# Side-chain replacements at an antibody interface with a photolyase-family protein

A surface that mixes aromatic rings with charged groups poses a double problem: a binder must cover the nonpolar atoms without stranding the neighbouring charges away from water. The site studied here, on a cryptochrome/DNA photolyase FAD-binding domain-containing protein from Gemmatimonadota, presented such a mixture to an antibody Fv.

Target sequence: MSRRGDPPLPPIPPPRDPSALLLDWREFRSRREGMVHAMSGGLWLHRHVWFGRRLAHLVSCDRARLLAWGDRVGLPAERLQYHPLKDPRDGLRREAWHWDLGGPYLPPPR

Starting Fv: VH: QVQLVQSGAEVKKPGASVKVSCKAFGYTSSKYFVHWVRQAPGQGLEWVGWIYNEDSETNYAQKFQGRVTMTRDTSISTAYMELSRLRSDDTAVYYCARADYDHPDKEIWGQGTMVTVSS VL: DIQMTQSPSSVSASVGDRVTIACRASESVGNHLNWYQQRPGKAPQLLIYAASNLQSGVPSRFSGSGSGTDFTLTINSLQPEDFATYYCQQTLSLPLTFGGGTKLEIK

A model of the two together, with the target as the first chain:
């Protein structure tokens, strides 16, 4: 996870279509399984806690697919984060992106 | 390199309010908490609460709920903690600390602000 | 609230010694556990986050271990600057809570 010295992002509007938060992603028991799914072009939902705040990353190497998902739920494209990741299949670093999800954009548990 | 500079020491009477500021110097992302932690003389650390800079979400320890308000002014990189209806057991050094979402291995603390509440 | 218990409350040691400090959570916190150092008259400083990861610039003589409810901070080959008070903190659930501290004193 890298530091970004970015200007302030625009405020996040409420979700446009909350039901779309449940679509197209998968969770996995292990980080390795999730990484393989993401690096294969799937959408990997990775939940985590940061200082008591419940958050998730929605991760993929498929930028277009992530943007389409974000548009359906109402996320501004400017909030999509670029973060190359090490592909666990061969150890090589490859391009990847993610959404930072929290609050009303945090997909509920299934 | 980020540095946090807090406002100066305060002496207050019971029942008053105090507002402590915490100004950040240096360039950083918007995705960070500002935590407020206090330490009574000779005592341990006690978490007061946090404000998340990006969206102003706050969370306060229950014992401060209703007496504390945390705010920030992003235009001057400054966070604030206001504590009202002060009592003598609020006497403490109040620290701000900054934890970046993108760099969890980097946490910076202010120098502390002594708040003394005496009758 | 998750209560954090540190032991010992104080320890006397000499430069060059190895010291261990324990922290126990009243319920599992996973790896959501930080260690802080506070020198007299100074603000606390993060040493270790997520139980075992050193903050940038922290000497390798510090290490953290444990998960769930039982955690240990180890300092190998104590240096003069290591005489301070140490706190653990759980970061899993609100309110965030600290241990009572362990004061490390020169023998």
């Amino acid at each position: 996870m890298s530091r970004r010295g970015d200007p302030p992002l625009p405020p996040i509007p409420p979700p446009r279509d909350p039901s779309a938060l449940l679509l197209d992603w998968r969770e996995f028991r292990s980080r390795r399984e999730g990484m393989v799914h993401a690096m294969s072009g799937g959408l990997w939902l990775h939940r985590h806690v940061w200082f008591g705040r419940r958050l998730a990353h929605l991760v993929s190497c498929d930028r277009a697919r992530l943007l389409a998902w974000g548009d359906r739920v109402g996320l501004p494209a400017e909030r999509l984060q670029y973060h190359p990741l090490k592909d666990p299949r061969d150890g090589l670093r490859r391009e990847a992106w993610h959404w930072d999800l929290g609050g009303p954009y945090l997909p509920p548990p299934r | 390199q980020v540095q946090l500079v807090q406002s100066g020491a305060e002496v207050k009477k019971p029942g008053a309010s105090v507002k402590v500021s915490c100004k950040a110097f240096g360039y950083t992302s918007s995705k960070y908490f500002v935590h407020w932690v206090r330490q009574a003389p000779g005592q341990g650390l006690e978490w007061v609460g946090w404000i998340y800079n990006e969206d102003s979400e706050t969370n306060y320890a229950q014992k401060f709920q209703g007496r504390v308000t945390m705010t920030r002014d992003t235009s001057i990189s400054t966070a604030y903690m206001e504590l009202s209806r002060l009592r003598s057991d609020d006497t403490a050094v109040y620290y701000c600390a900054r934890a970046d979402y993108d760099h969890p291995d980097k946490e910076i603390w202010g120098q502390g602000t002594m708040v003394t509440v005496s009758s | 609230d998750i209560q954090m218990t540190q032991s010992p409350s104080s320890v006397s040691a000499s430069v060059g010694d190895r010291v261990t400090i324990a922290c126990r959570a009243s319920e599992s916190v996973g790896n959501h556990l930080n260690w802080y150092q506070q020198r007299p008259g100074k603000a606390p400083q993060l040493l270790i986050y997520a139980a075992s990861n050193l903050q940038s610039g922290v000497p390798s003589r510090f290490s953290g271990s444990g998960s769930g409810t039982d955690f240990t901070l180890t300092i190998n080959s104590l240096q003069p600057e290591d005489f301070a008070t140490y706190y653990c903190q759980q970061t899993l659930s609100l309110p965030l809570t600290f241990g009572g501290g362990t004061k490390l004193e020169i023998k």

All structures and binding outcomes were predicted in silico by a model, not measured. The prefixes H: and L: mark the binder's heavy and light chains, and unprefixed residue numbers belong to the target. Numbering is sequential along each chain.

Initially, both chains surrounded the target's Phe51, while H:Asp55 and H:Glu57 formed salt bridges with Arg53. Each trial modified the best design so far, called the template.

## Trial 1: H:lysine 31 to asparagine and H:phenylalanine 33 to arginine

These replacements greatly reduced predicted binding. H:Lys31 had formed a salt bridge with Asp100, and H:Phe33 had rested against Trp50, Phe51 and Arg53. The variant could not be placed reliably. A positive charge beside Arg53 was plausibly unfavourable, but its effect was inseparable from the loss of the lysine.

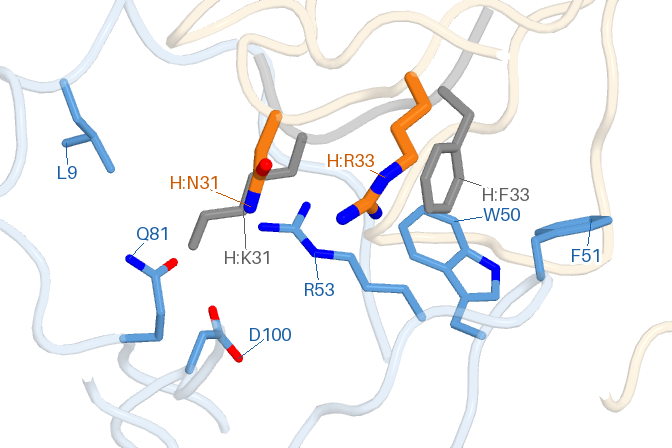
H:Lys31 to Asn and H:Phe33 to Arg, overlaid on the earlier pose near Phe51, Arg53 and Asp100, with old side chains gray, new ones orange and target residues blue. Only one of the repeated predictions is pictured each time, with dashes for its possible hydrogen bonds; some don't hold up in repeat predictions, and the text doesn't count them.

## Trial 2: H:threonine 28 to asparagine and H:tyrosine 52 to arginine

Predicted affinity fell sharply with this pair. H:Thr28 had only grazed Arg3 and Arg4, whereas H:Tyr52 had lain against Trp50 and Arg53. No dependable pose emerged. Exchanging a ring for a cation near Arg53 seemed the likelier cause, although neither replacement was tested alone.

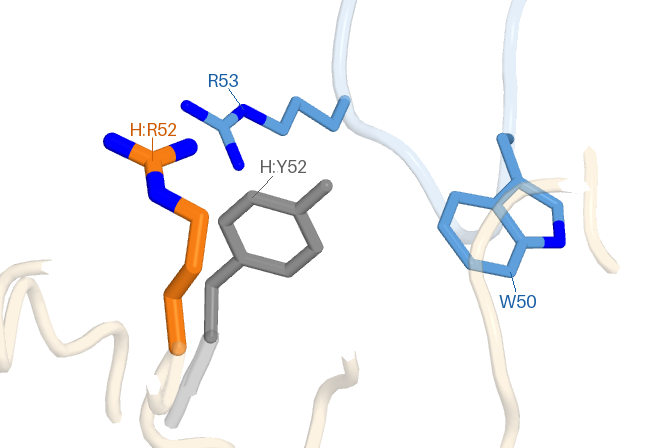
H:Tyr52 to Arg, overlaid on the earlier pose beside Trp50 and Arg53.

## Trial 3: H:phenylalanine 33 to histidine

The histidine variant underperformed in silico by a wide margin, and its position on the target was uncertain. Histidine retains a ring but is more polar than phenylalanine, suggesting that the space beside Trp50 and Phe51 called for a nonpolar side chain.

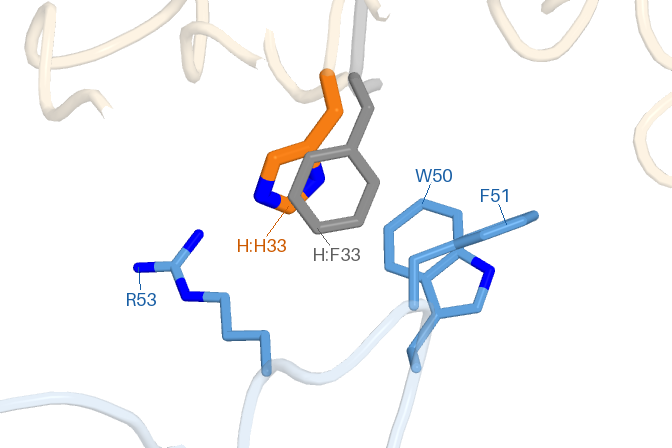
H:Phe33 to His, overlaid on the earlier pose with Trp50, Phe51 and Arg53.

## Trial 4: H:tyrosine 52 to tryptophan and L:asparagine 34 to tryptophan

Together the tryptophans improved predicted binding, and both entered the template. H:Trp52 kept the tyrosine's contacts with Trp50 and Arg53, while L:Trp34 pressed against Phe51, which the asparagine had scarcely reached. H:Ala99 also met Trp50, and L:Thr91 gained a backbone hydrogen bond with Phe51. The larger rings may have enclosed the aromatic patch more fully, though neither could be credited individually.

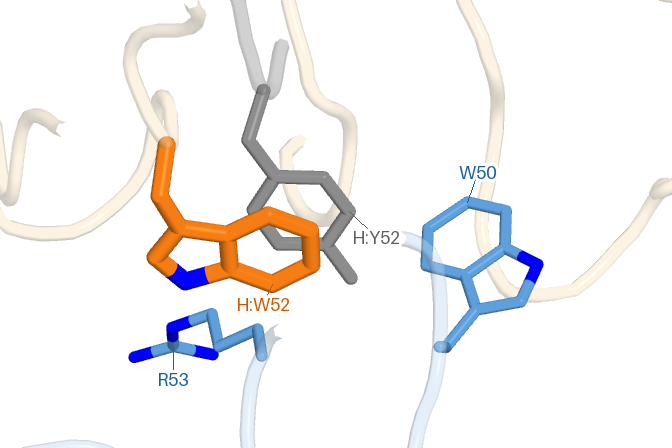
H:Tyr52 to Trp beside Trp50 and Arg53.

## Trial 5: H:serine 29 to aspartate

Aspartate left predicted binding essentially unchanged and was not retained. Neither residue held a steady contact with the target. Elsewhere, packing around Trp50 was redistributed and the bond from L:Thr91 to Phe51 disappeared, without evident net cost.

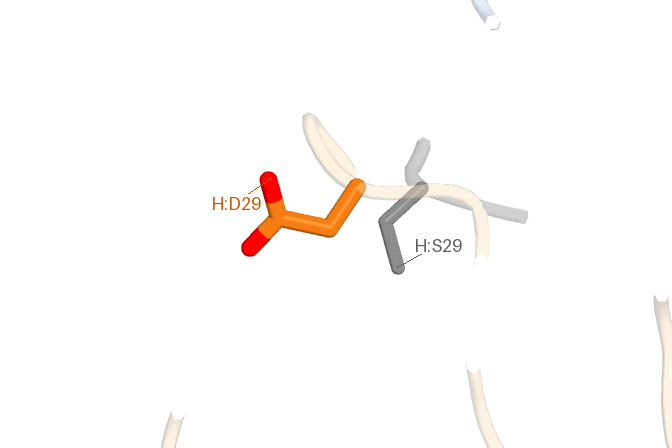
H:Ser29 to Asp, with no target residue close enough to draw.

## Trial 6: H:lysine 31 to arginine

Predicted affinity held steady with arginine, so the template kept lysine. H:Arg31 preserved the salt bridge to Asp100 and added packing against it and Leu9, but also approached Arg79. Repulsion between these like charges may have offset the extra contact.

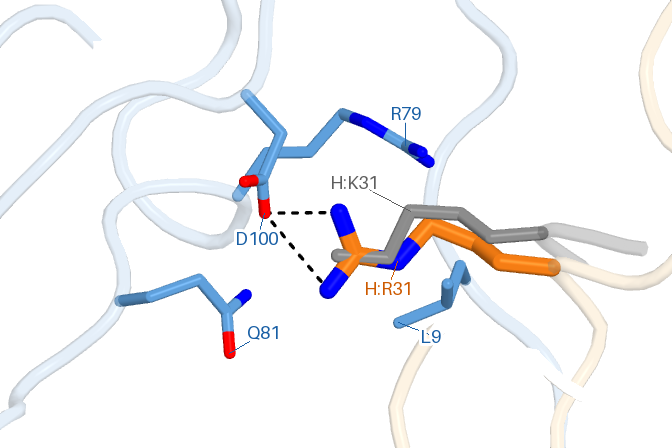
H:Lys31 to Arg among Leu9, Arg79, Gln81 and Asp100.

## Trial 7: H:glutamate 54 to phenylalanine

This replacement roughly matched the template in silico and was set aside. Glutamate had touched Ile12 and paired with Arg79. Phenylalanine instead lay against Leu9 and Asp100, with a backbone hydrogen bond to Arg79, while H:Lys31 gained a hydrogen bond to His98. These contacts apparently compensated for the salt bridge.

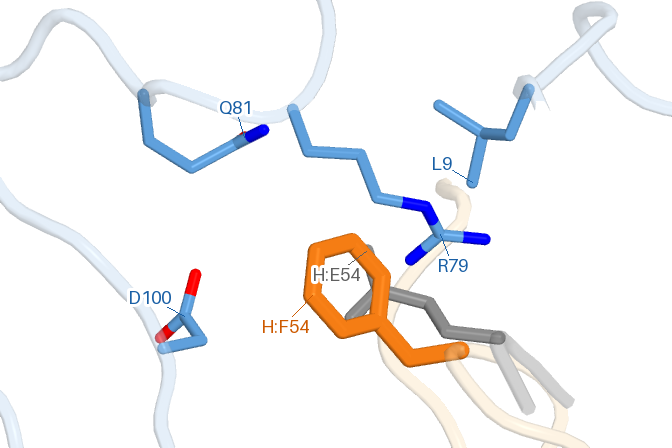
H:Glu54 to Phe near Leu9, Arg79 and Asp100, with the old binder overlaid on the new pose.

## Trial 8: H:tyrosine 101 to tryptophan and L:histidine 32 to tryptophan

The modelled interaction became much weaker with these tryptophans, and no trustworthy pose was found. H:Tyr101 had hydrogen-bonded to His48 and His57 while packing among His48, Trp50, Leu55 and Asp100; L:His32 had touched Val49. Excess bulk at either position, or loss of the tyrosine hydroxyl, could have been responsible.

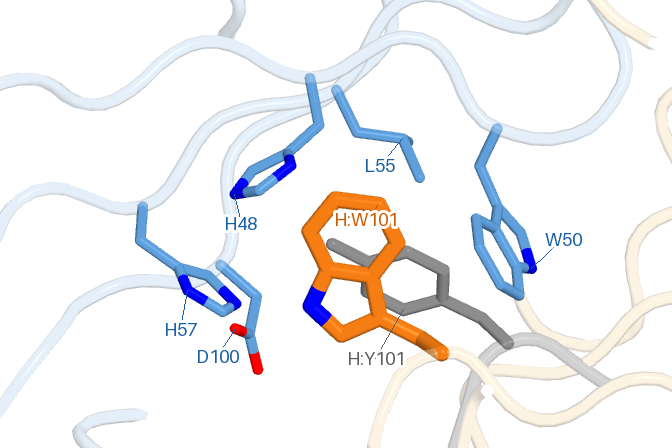
H:Tyr101 to Trp with His48, Trp50, Leu55 and His57.

## Trial 9: H:aspartate 100 to phenylalanine

Phenylalanine made no appreciable difference to predicted binding and was not adopted. Like the aspartate, it merely brushed Trp50, so the added ring probably buried little target surface.

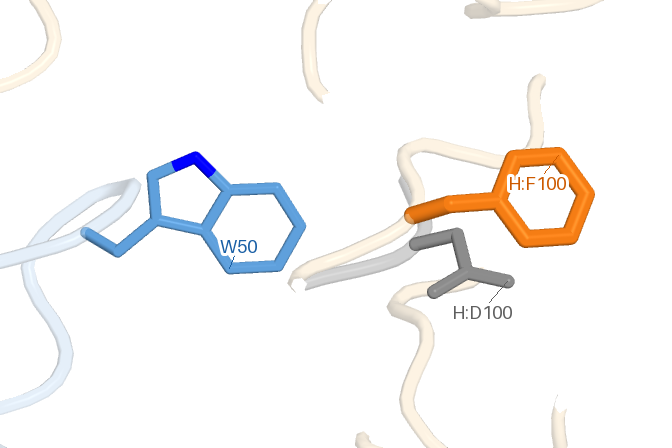
H:Asp100 to Phe near Trp50.

## Trial 10: H:serine 30 to threonine and H:glutamate 54 to aspartate

These conservative replacements left predicted affinity about level, and the template stood. H:Asp54 reproduced the glutamate's contacts with Ile12 and Arg79. H:Thr30 packed against Pro7 and Leu9, where serine had only skimmed Leu9, and H:Tyr32 and H:Ser77 gained hydrogen bonds to Asp6. The contacts did not explain the absence of a gain.

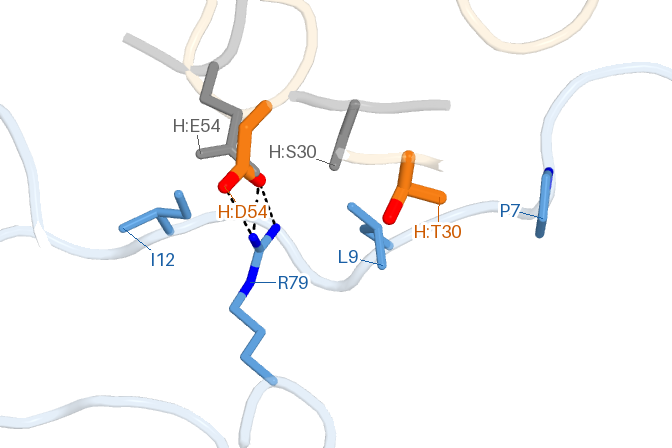
H:Ser30 to Thr and H:Glu54 to Asp with Pro7, Leu9, Ile12 and Arg79.

## Trial 11: H:phenylalanine 33 to methionine

Methionine outperformed phenylalanine in silico and was carried forward. Its partners remained Trp50, Phe51 and Arg53, so no new contact accounted for the gain. A flexible nonpolar chain may have fitted better than a rigid ring, a reading consistent with the poor predictions for the variants bearing polar histidine or arginine here.

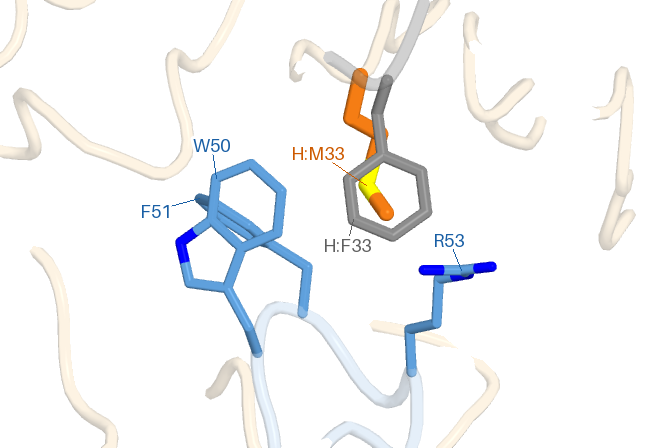
H:Phe33 to Met beside Trp50, Phe51 and Arg53.

## Trial 12: H:serine 30 to glutamate and H:tyrosine 101 to phenylalanine

Predicted affinity fell, and the pair was discarded. H:Glu30 gained contact with Leu9 and a salt bridge to Arg79, where serine had lacked a steady partner. H:Phe101 retained ring packing but lost the hydrogen bonds to His48 and His57. That loss implicated the tyrosine hydroxyl, although a cost from the glutamate could not be excluded.

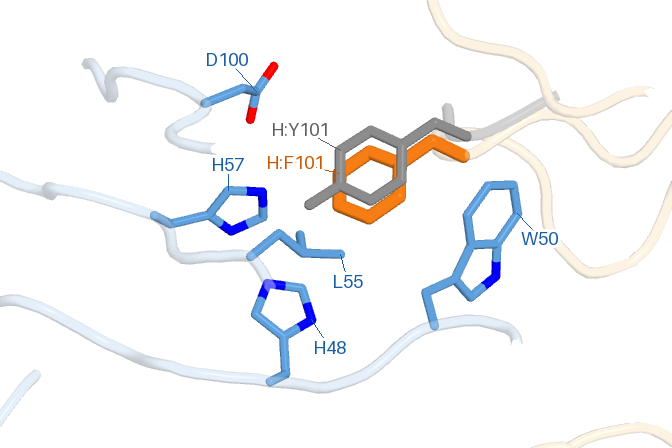
H:Tyr101 to Phe among His48, Trp50, Leu55 and His57.

## Trial 13: H:glutamate 54 to tyrosine and L:tryptophan 34 to asparagine

The modelled interaction was about as strong as before, and neither replacement was kept. H:Tyr54 exchanged the Arg79 salt bridge for a backbone hydrogen bond to that residue and packing against Leu9, Arg79 and Asp100. Restoring L:Asn34 largely removed that position's contact with Phe51. Either L:Trp34 contributed little, or the tyrosine made up for its loss.

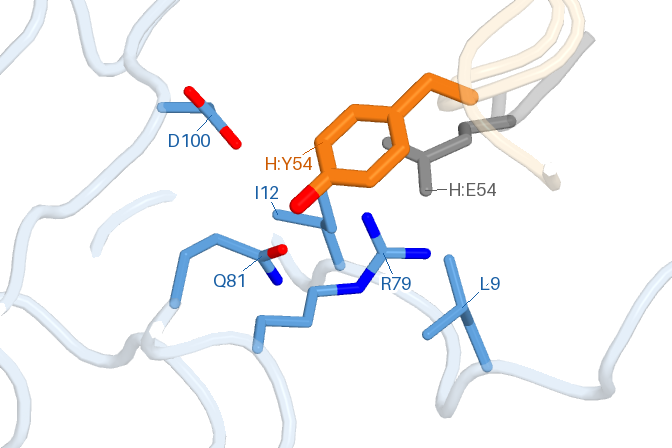
H:Glu54 to Tyr near Leu9, Arg79 and Asp100, with the old binder overlaid on the new pose.

## Trial 14: L:leucine 94 to isoleucine

Predicted binding was effectively unchanged by isoleucine, and leucine stayed. Both isomers rested on Gly52, which suggested that this contact was insensitive to where the side chain branched.

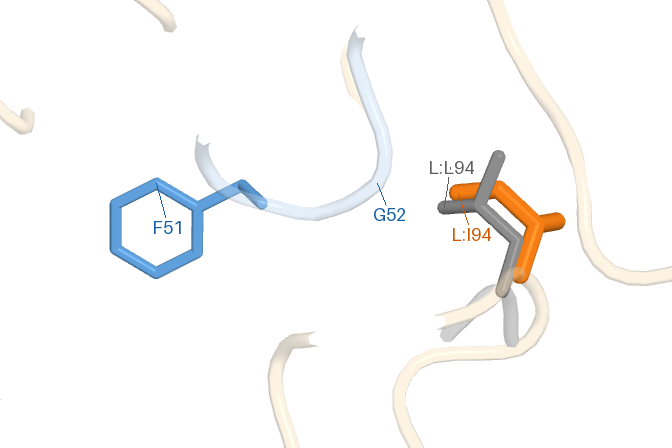
L:Leu94 to Ile beside Phe51 and Gly52.

## Trial 15: H:tyrosine 27 to leucine

Leucine performed much like tyrosine in silico and was not retained. A glancing contact with Gly5 gave way to an equally faint one with Arg3, consistent with a peripheral position in this pose.

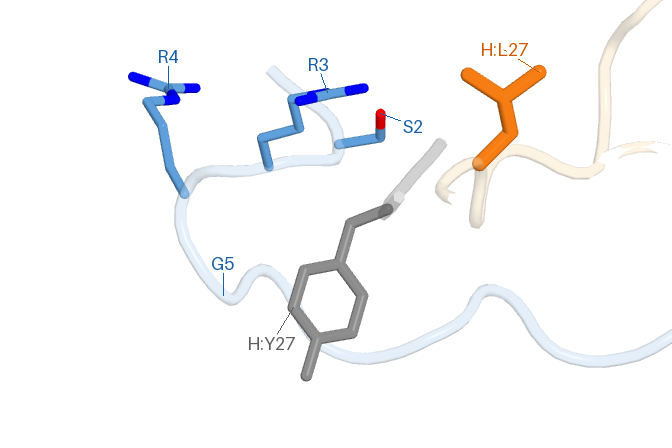
H:Tyr27 to Leu near Ser2, Arg3, Arg4 and Gly5.

## Trial 16: H:lysine 31 to leucine

Predicted affinity rose with leucine, which joined the template. In place of the lysine's salt bridge, H:Leu31 packed against Leu55 and Asp100 and made a backbone hydrogen bond to the latter.

The pose also shifted. H:Ser29 gained hydrogen bonds to Gln81 and H:Trp52 reached Leu55, while H:Met33 left Trp50 and Arg53, and H:Glu54 parted from Arg79. Exposed salt bridges often yield little because their charges must shed water, so nonpolar packing may have been worth more than the pairing offered by lysine or arginine. The benefit could also have come from the wider rearrangement.

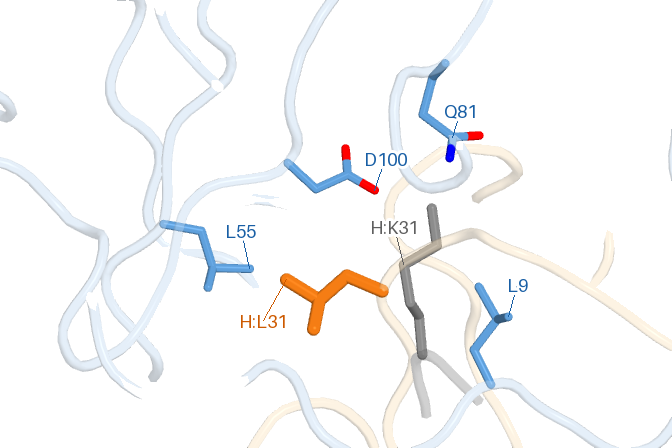
H:Lys31 to Leu with Leu9, Leu55, Gln81 and Asp100.

## Trial 17: H:tyrosine 27 to leucine and H:glutamate 57 to arginine

This combination severely reduced predicted binding and gave no reliable pose. H:Glu57 had packed against Arg53 and formed a salt bridge with it, so reversing the charge probably introduced repulsion. Although H:Leu27 had been tolerated earlier, H:Tyr27 now lay against Asp6, Pro7 and Leu9, and its removal might also have mattered.

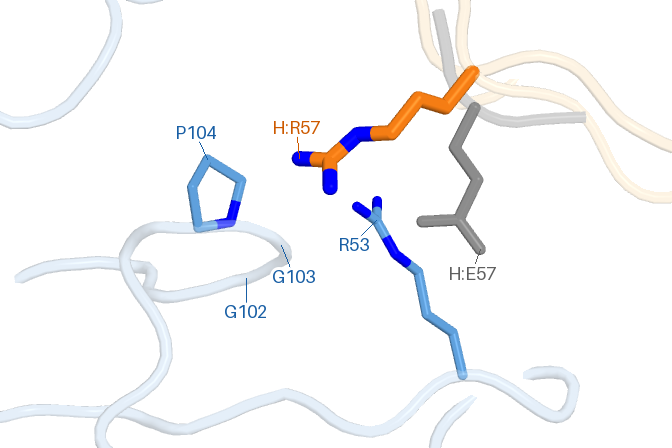
H:Glu57 to Arg, overlaid on the earlier pose near Arg53, Gly102, Gly103 and Pro104.

## The final design and the preferences of the site

The best design came from trial 16 and far outperformed the starting Fv in silico. It carried H:lysine 31 to leucine, H:phenylalanine 33 to methionine, H:tyrosine 52 to tryptophan and L:asparagine 34 to tryptophan.

Final Fv: VH: QVQLVQSGAEVKKPGASVKVSCKAFGYTSSLYMVHWVRQAPGQGLEWVGWIWNEDSETNYAQKFQGRVTMTRDTSISTAYMELSRLRSDDTAVYYCARADYDHPDKEIWGQGTMVTVSS VL: DIQMTQSPSSVSASVGDRVTIACRASESVGNHLWWYQQRPGKAPQLLIYAASNLQSGVPSRFSGSGSGTDFTLTINSLQPEDFATYYCQQTLSLPLTFGGGTKLEIK

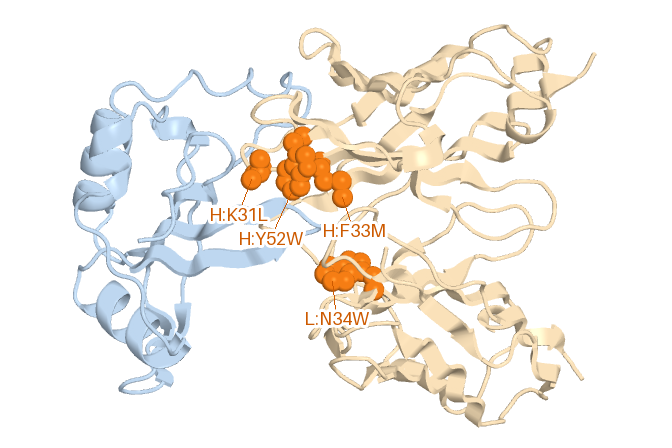
The final complex, with the target pale blue, the binder pale orange and side chains differing from the start as orange spheres.

The predictions favoured a largely nonpolar enclosure for Phe51, formed by H:Met33, H:His35, H:Ala99, L:Trp34, L:Thr91 and L:Leu96, with H:Trp50 and L:Thr91 hydrogen-bonding to its backbone. Flexible, nonpolar methionine was preferred at H:33, and leucine over a cation at H:31, beside Leu55. Tryptophans at H:52 and L:34 were favoured as a pair, with their separate contributions unresolved.

Around this core, the best model placed the acidic H:Glu54, H:Asp55 and H:Glu57 against Arg53, and H:Tyr101 hydrogen-bonded to His48 and the backbone of Ala56. Replacements at H:54, H:100 and L:94 had made little predicted difference before the pose shifted. The predictions argued most directly against histidine at H:33. On the less certain evidence of paired replacements, they also favoured keeping tyrosine at H:101 and avoiding arginine at H:33, H:52 and H:57, near the target's own Arg53.